Nanobody edits against a Uma2 family endonuclease

The target is a Uma2 family endonuclease from an Anaerolineae bacterium, or possibly one domain of it.

Target sequence: MTVQQQLITAAQFWSMASLASDKQHELVKGELIEMPPPNRVNSILAAFLVYALRKHIEEAEIEGYVLGADGGYTLSEMDVRVPDVSFIFKSRLPNPADREAIIAPDIAVEVISPSETPRLVHEKTALYLQAGTSLVWNIYPEDKIVEVWTSGDSNTLRMQMLDSTHTLTGGIILPKFSVAIDLIFKQIIP

Starting nanobody, numbered sequentially along the chain: QVQLVESGGGLVQAGGSLRLSCAASGRTDRIIVVGWFRQAPGKEREIVGAILTRIGDTYYADSVRGRVTISRDYAQNTVYLQMNSLKPEDTAVYYCAAAGPSDDEDVTEESLYNYWGQGTQVTVSS

A model of the two together, with the target as the first chain:
Amino acid sequence: MTVQQQLITAAQFWSMASLASDKQHELVKGELIEMPPPNRVNSILAAFLVYALRKHIEEAEIEGYVLGADGGYTLSEMDVRVPDVSFIFKSRLPNPADREAIIAPDIAVEVISPSETPRLVHEKTALYLQAGTSLVWNIYPEDKIVEVWTSGDSNTLRMQMLDSTHTLTGGIILPKFSVAIDLIFKQIIP
Amino acid sequence: QVQLVESGGGLVQAGGSLRLSCAASGRTDRIIVVGWFRQAPGKEREIVGAILTRIGDTYYADSVRGRVTISRDYAQNTVYLQMNSLKPEDTAVYYCAAAGPSDDEDVTEESLYNYWGQGTQVTVSS
């Protein structure tokens, strides 16, 4: 049976007892969305990227947080999204326990499953960038490509498509961060 | 929409010092890097140095290394270029430039920078 829910705010989202279930939720334009079961391939890739980011910021003495797949962001009064991996400078998140604060990560990483439509992927990417994210990395395990999204001029978005011959970098937001895309996808080779 | 205004230029004797200021207004939360460029008469515009606003790291061109310092006043959204031991060859129009998020890492490239000030003249007499 399908039940149509009324739209809710991010504040209401965070207060709901339904967040106590073993299912993860997002808030999309006020609509509560139950997320699909975990994908092991996505988890392997996310864990590697948490490691790569954490290693870099420790070596570079950058003060920031690297979050895994359970760390949600309130991106607007009607949007709460949970990236697979994220990075945020500590200066932008003085109280990490305040989940209702409206703030976007500096870097958001999504590992894209085959069940996700291009429309939904692009909507989420645009939302991160509009909310203030500097870089979005969309990782496609089946195609072995990475999309790097940034804001462009005059309310446009820019995308660079990278394959295994390229290196993923942090741009000017995370200087000297680099990881070979070939190395990313080697993590899931049987 | 970011607006940049340089100030502090003028005439100075060789060996002297000068501090340039770059005041930013508008959507300054989008600025990730601020660069200083200069253009001498008849020459191409060249980088002097840059500062990454999130982490405070700086870059300096070899031609000015050891003679300039870039610093930032976070409360006033202002970046400073302190120039010491000035030489006549430092005579140029000095520009402040800023960029938002980018997957490009080369802070020395003019194409990285989306916002430019109008420039301030520095003249170093011998």

Every structure described here, and every gain, loss or absence of change, is a computational estimate rather than a measurement.

The first mutant changes Leu112 to Trp in CDR3, and predicted affinity decreases sharply. The leucine only grazes the target's Ile172, and with tryptophan the complex cannot be modelled reliably. The much larger indole may not fit where the leucine sits. The starting design remains the current lead.

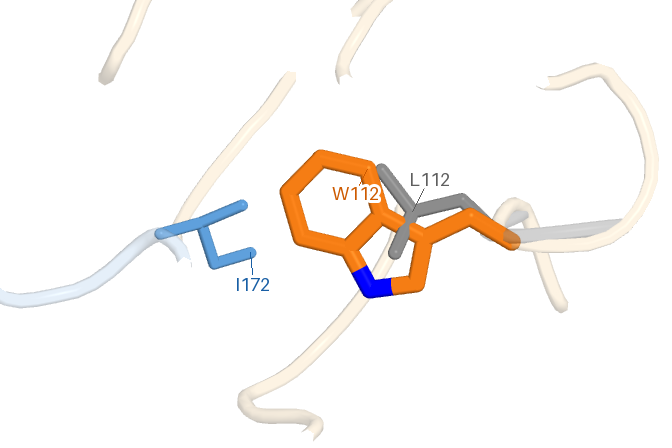
Leu112 to Trp, overlaid on the earlier pose near the target's Ile172, with the old side chain in gray, the new one in orange and target residues in blue. The close-ups each come from a single predicted structure, whose polar contacts are dashed; the text counts only contacts that most of the models share.

Changing Asp104 to Leu, also in CDR3, gives a mutant that underperforms in silico. The aspartate makes only marginal contact with the target's Gly171 and Ile172, and the leucine mutant has no dependable binding pose. A small, charged side chain may suit this part of the loop better than a hydrophobic one.

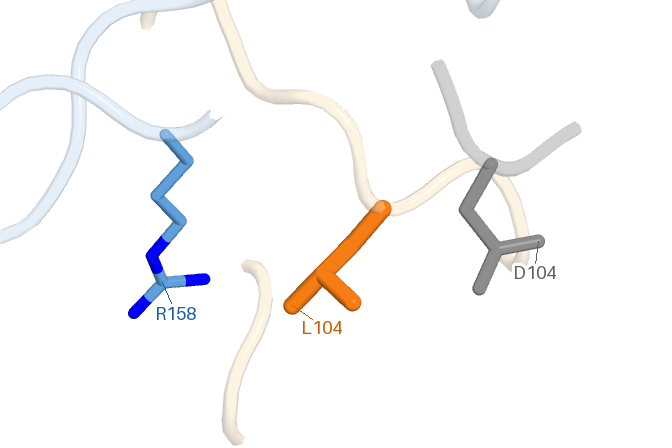
Asp104 to Leu, shown with the target's Arg158.

With Asp104 to Phe, predicted affinity is much lower than that of the current lead. Again the placement of the nanobody is uncertain. The aspartate's faint contacts do not explain so large a loss, although its role could lie in shaping CDR3 or keeping this stretch solvated.

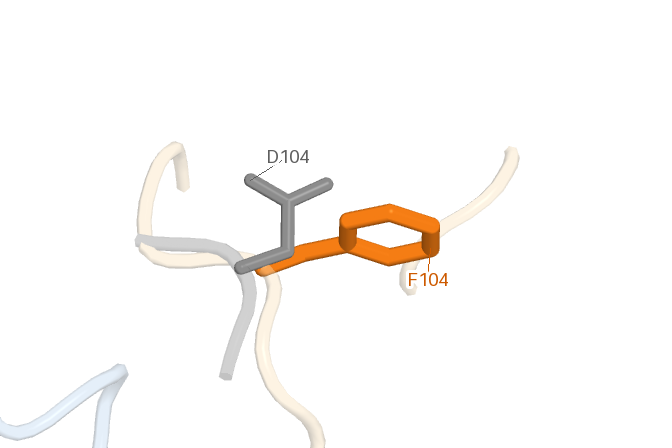
Asp104 to Phe, overlaid on the earlier pose, with no target residue near enough to be drawn.

At the neighboring CDR3 position, Asp103 to Asn increases predicted affinity. The aspartate lies loosely against the target's Leu135, Val148, Thr150, Gln160, Thr169 and Gly171. Asparagine packs against Val148 and forms hydrogen bonds with Gln160 and Thr169. Its amide is nearly the same size as the carboxylate but is neutral and can donate hydrogen bonds, which probably suits this uncharged, partly hydrophobic patch. This mutant becomes the current lead, and Asn103 is carried forward.

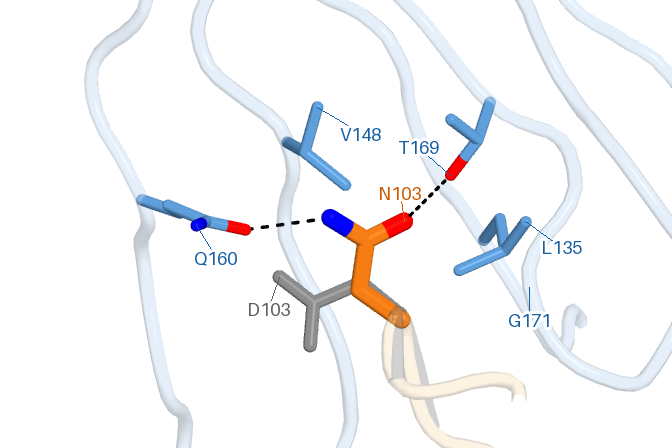
Asp103 to Asn, shown with the target's Leu135, Val148, Gln160, Thr169 and Gly171.

The CDR1 mutant Val33 to Tyr is expected to be a far weaker binder. Valine rests against the target's Ile172, a compact pairing of two aliphatic side chains, whereas tyrosine yields no trustworthy model of the complex. There may be too little room here for an aromatic ring.

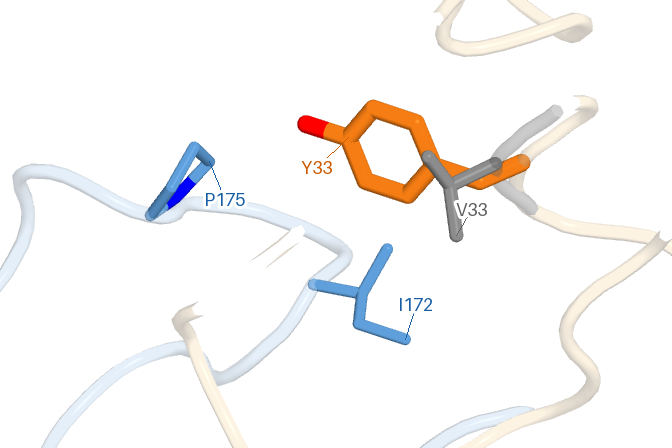
Val33 to Tyr, shown with the target's Ile172 and Pro175.

Predicted affinity falls steeply when Ser102 in CDR3 is changed to Glu. The serine's backbone forms a hydrogen bond with the backbone of the target's Ile172, and the glutamate mutant cannot be placed with confidence. Main chains must approach closely to pair in this way, so a longer, charged side chain could be hard to accommodate.

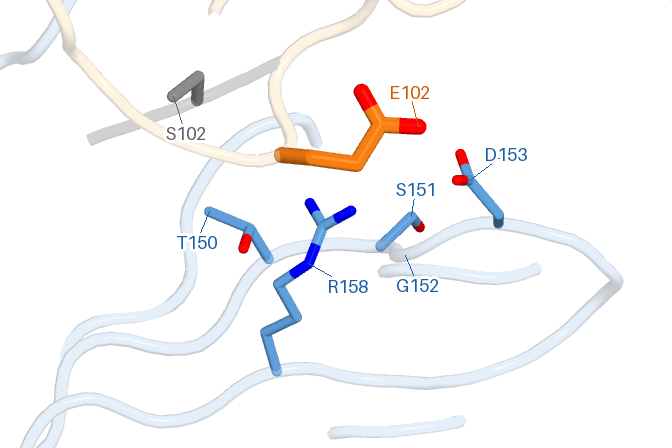
Ser102 to Glu, overlaid on the earlier pose beside the target's Thr150, Ser151, Gly152, Asp153 and Arg158.

Ser102 to Phe underperforms in silico by a wide margin. The backbone pairing with the target's Ile172 again gives way to an unresolved binding mode. Since a charged and a hydrophobic replacement fare alike, their shared bulk is a plausible cause.

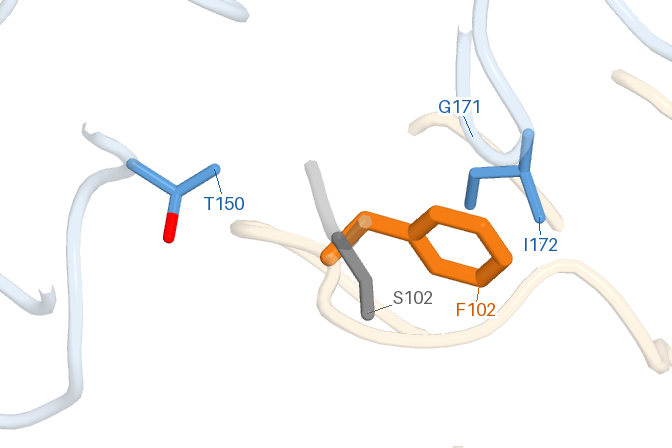
Ser102 to Phe, overlaid on the earlier pose beside the target's Thr150, Gly171 and Ile172.

In CDR2, Arg54 to Val produces a large decrease in predicted affinity. Arginine lies against the target's Phe89 and Arg92 and forms a salt bridge with its Asp106, although it also brings a positive charge close to that of Arg92. No reliable pose emerges for valine. This short, branched side chain probably lacks the reach to cover the same surface.

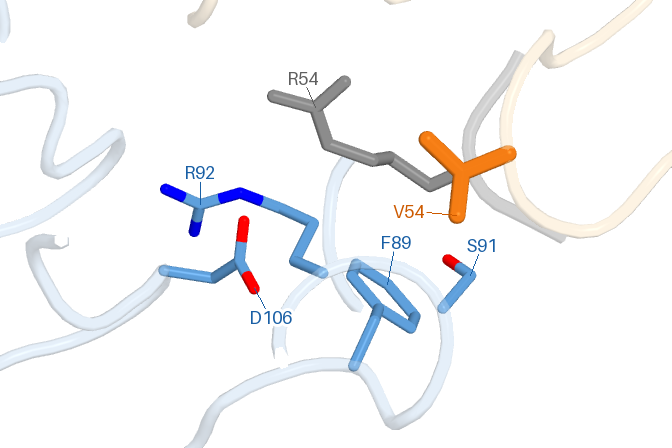
Arg54 to Val, shown with the target's Phe89, Ser91, Arg92 and Asp106.

For Leu52 to Ile, also in CDR2, predicted affinity is lower. Leucine packs against the target's Pro175, while isoleucine only brushes Pro175 and Ile172. The two side chains are isomers, so the difference appears to be one of shape, with branching nearer the backbone giving a looser fit against the proline ring.

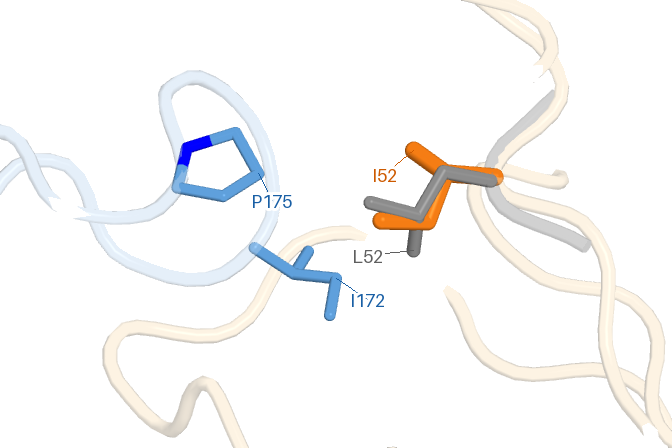
Leu52 to Ile, shown with the target's Ile172 and Pro175.

Changing Glu105 to Leu in CDR3 gives a mutant that is expected to be a much weaker binder. Glutamate lies across the target's Gly171, and with leucine the modelled complex is too uncertain to interpret. Glycine offers mostly exposed backbone, which may favor a long, polar partner over a branched hydrocarbon.

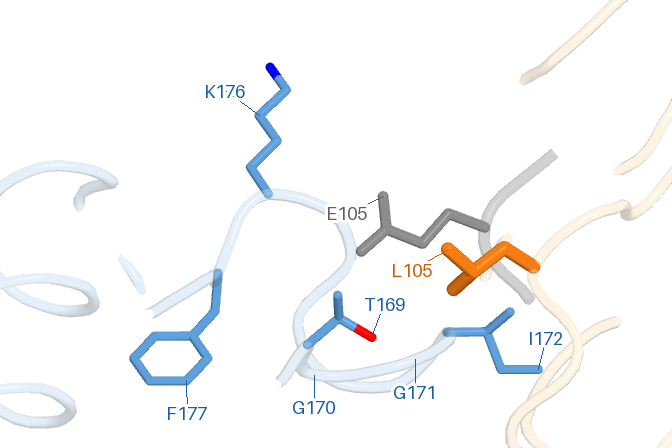
Glu105 to Leu, shown with the target's Thr169, Gly170, Gly171, Ile172, Lys176 and Phe177.

The CDR3 edit Ser102 to Ala decreases predicted affinity. Alanine preserves this position's backbone hydrogen bond to the target's Ile172, but the binder's Asp104 loses the backbone bond that it makes to the same residue in the current lead. The decrease is smaller than with glutamate or phenylalanine. Small size therefore seems to help without being sufficient, and the serine hydroxyl may support the local loop conformation.

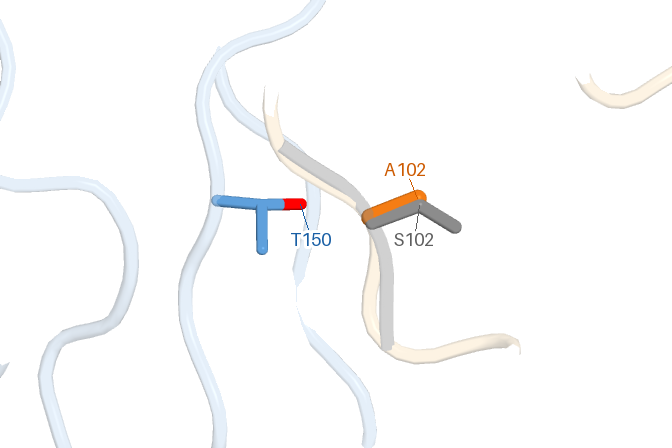
Ser102 to Ala, shown with the target's Thr150.

Asp104 to Ile underperforms the current lead in silico. The backbone hydrogen bond from position 104 to the target's Ile172 is reduced to a glancing contact. The effect spreads along CDR3: Ser102 loses its own backbone bond to Ile172, and Asn103 loses both its packing on the target's Val148 and its hydrogen bond to Gln160. Together with the leucine and phenylalanine mutants, this suggests that aspartate helps hold the loop in a shape that hydrophobic replacements disturb.

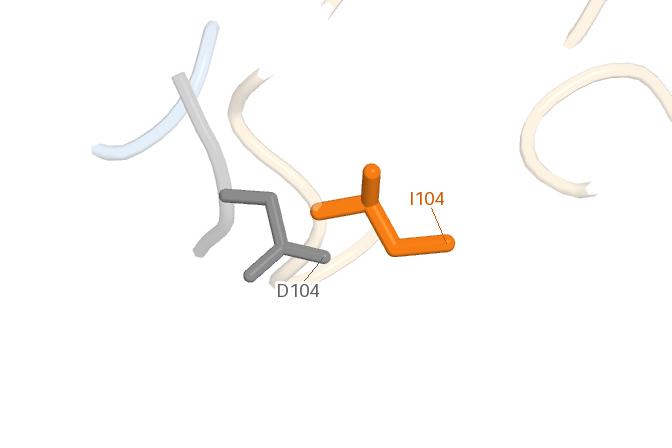
Asp104 to Ile, with no target residue within drawing distance.

With Ile32 to Leu in CDR1, predicted affinity is essentially unchanged. Both side chains pack against the target's Ile172 and Ile173. Elsewhere, the binder's Arg30 gains contact with the target's Gly132, while Ser102 loses its backbone bond to Ile172. The two aliphatic shapes appear to serve about equally well, and the current lead is retained.

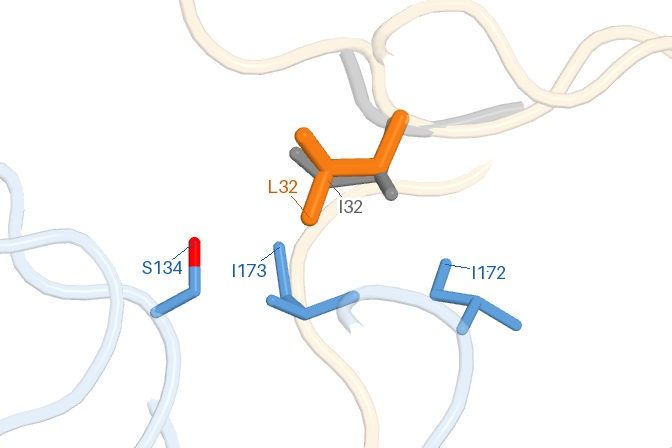
Ile32 to Leu, shown with the target's Ser134, Ile172 and Ile173.

Ile32 to Tyr brings a large increase in predicted affinity. Tyrosine keeps the contacts with the target's Ile172 and Ile173, extends the packing to Phe89 and Ser134, and forms hydrogen bonds with Asp106 and Ser134. The ring probably fills hydrophobic space that isoleucine and leucine leave open, while placing its hydroxyl among polar partners. The binder's Leu52 also gains contact with Ile172, and Glu105 gains a hydrogen bond to the backbone of the target's Lys176. The salt bridge from Arg54 to the target's Asp106 is lost, so it appears dispensable in this setting. The mutant, carrying Tyr32 and Asn103, becomes the current lead.

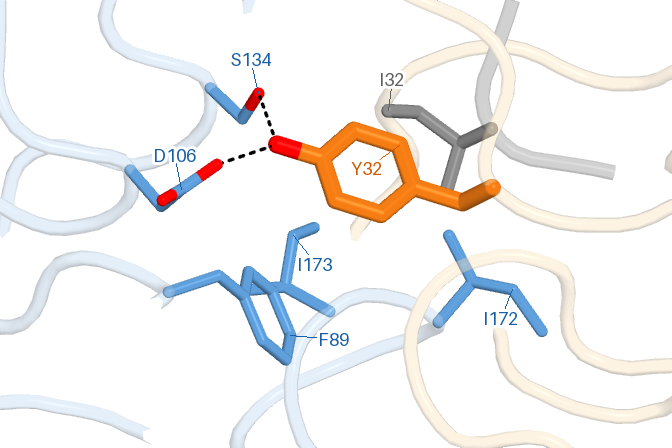
Ile32 to Tyr, shown with the target's Phe89, Asp106, Ser134, Ile172 and Ile173.

The CDR2 mutant Arg54 to Tyr outperforms the current lead in silico. By this stage the arginine has no salt bridge but still sits near the like charge of the target's Arg92. Tyrosine keeps the packing on the target's Phe89 and Arg92 while removing that charge, which probably accounts for the gain. Nearby contacts shift as well. The binder's Glu105 now meets the target's Pro175 and Leu112 packs against Ile172, whereas Leu52 withdraws from Ile172 and Ile55 from Pro175. Tyr54 joins the earlier edits in the current lead.

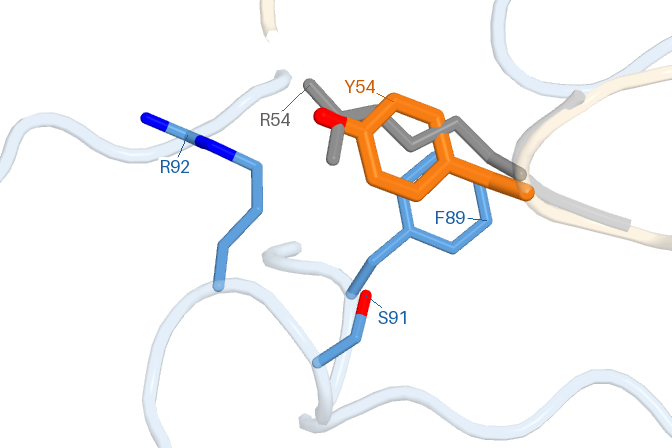
Arg54 to Tyr, shown with the target's Phe89, Ser91 and Arg92.

When Tyr54 is changed to Leu, predicted affinity is lower. Leucine still packs on the target's Phe89 but no longer on Arg92. The binder's Asp29 gains a backbone hydrogen bond to Arg92 and Ile55 returns to the target's Pro175, while Glu105 loses its contact with that proline. As with valine, the likely shortcoming is a side chain too small to span both Phe89 and Arg92. Tyr54 is kept.

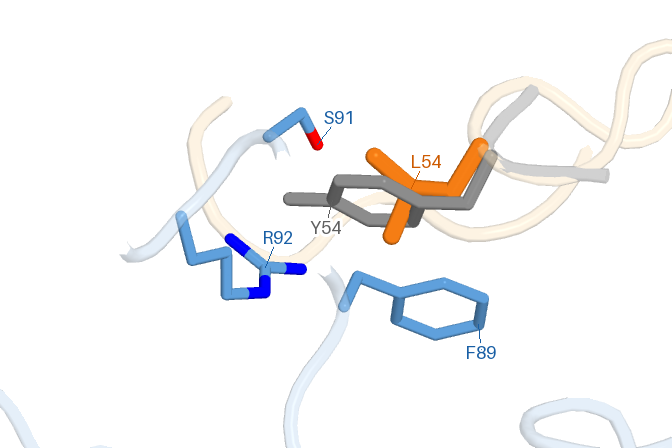
Tyr54 to Leu, shown with the target's Phe89, Ser91 and Arg92.

The best design overall combines Ile32 to Tyr, Arg54 to Tyr and Asp103 to Asn. It is expected to be a far stronger binder than the starting nanobody, and its interface is modelled with confidence.

Final nanobody: QVQLVESGGGLVQAGGSLRLSCAASGRTDRIYVVGWFRQAPGKEREIVGAILTYIGDTYYADSVRGRVTISRDYAQNTVYLQMNSLKPEDTAVYYCAAAGPSNDEDVTEESLYNYWGQGTQVTVSS

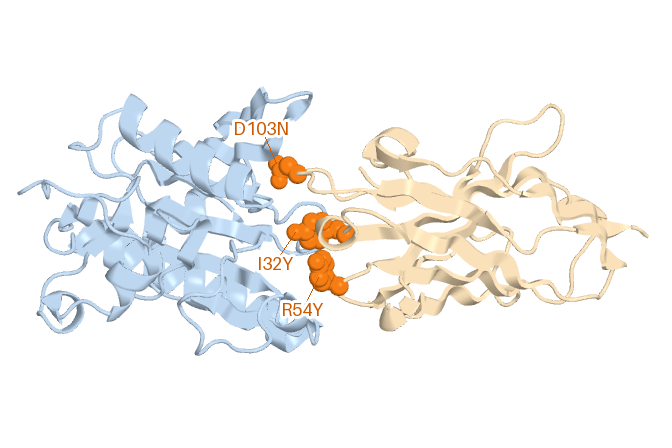
The whole final complex, with the target in pale blue, the binder in pale orange and the edited side chains Tyr32, Tyr54 and Asn103 as orange spheres.

The predictions favor a binder that surrounds the target's loop from Gly171 to Lys176, with Ile172 at its center, and extends to Phe89. At binder position 32 they prefer tyrosine, which combines hydrophobic packing with hydrogen bonds to the target's Asp106 and Ser134. Position 54 does best with a neutral aromatic side chain covering the target's Phe89 and Arg92, and position 103 with a neutral amide facing Val148 and Gln160. The binder's Ser102 and Asp104 pair their backbones with Ile172 and are best left small and polar, while Glu105 supplies a long polar side chain that reaches the backbone of Lys176. Val33, Leu52 and Leu112 provide aliphatic packing on the target's Ile172 or Pro175. The predictions disfavor large aromatics at binder positions 33 and 112, enlarging Ser102 or removing its hydroxyl, hydrophobic replacements at 104 and 105, isoleucine at 52, and shorter aliphatic side chains at 54.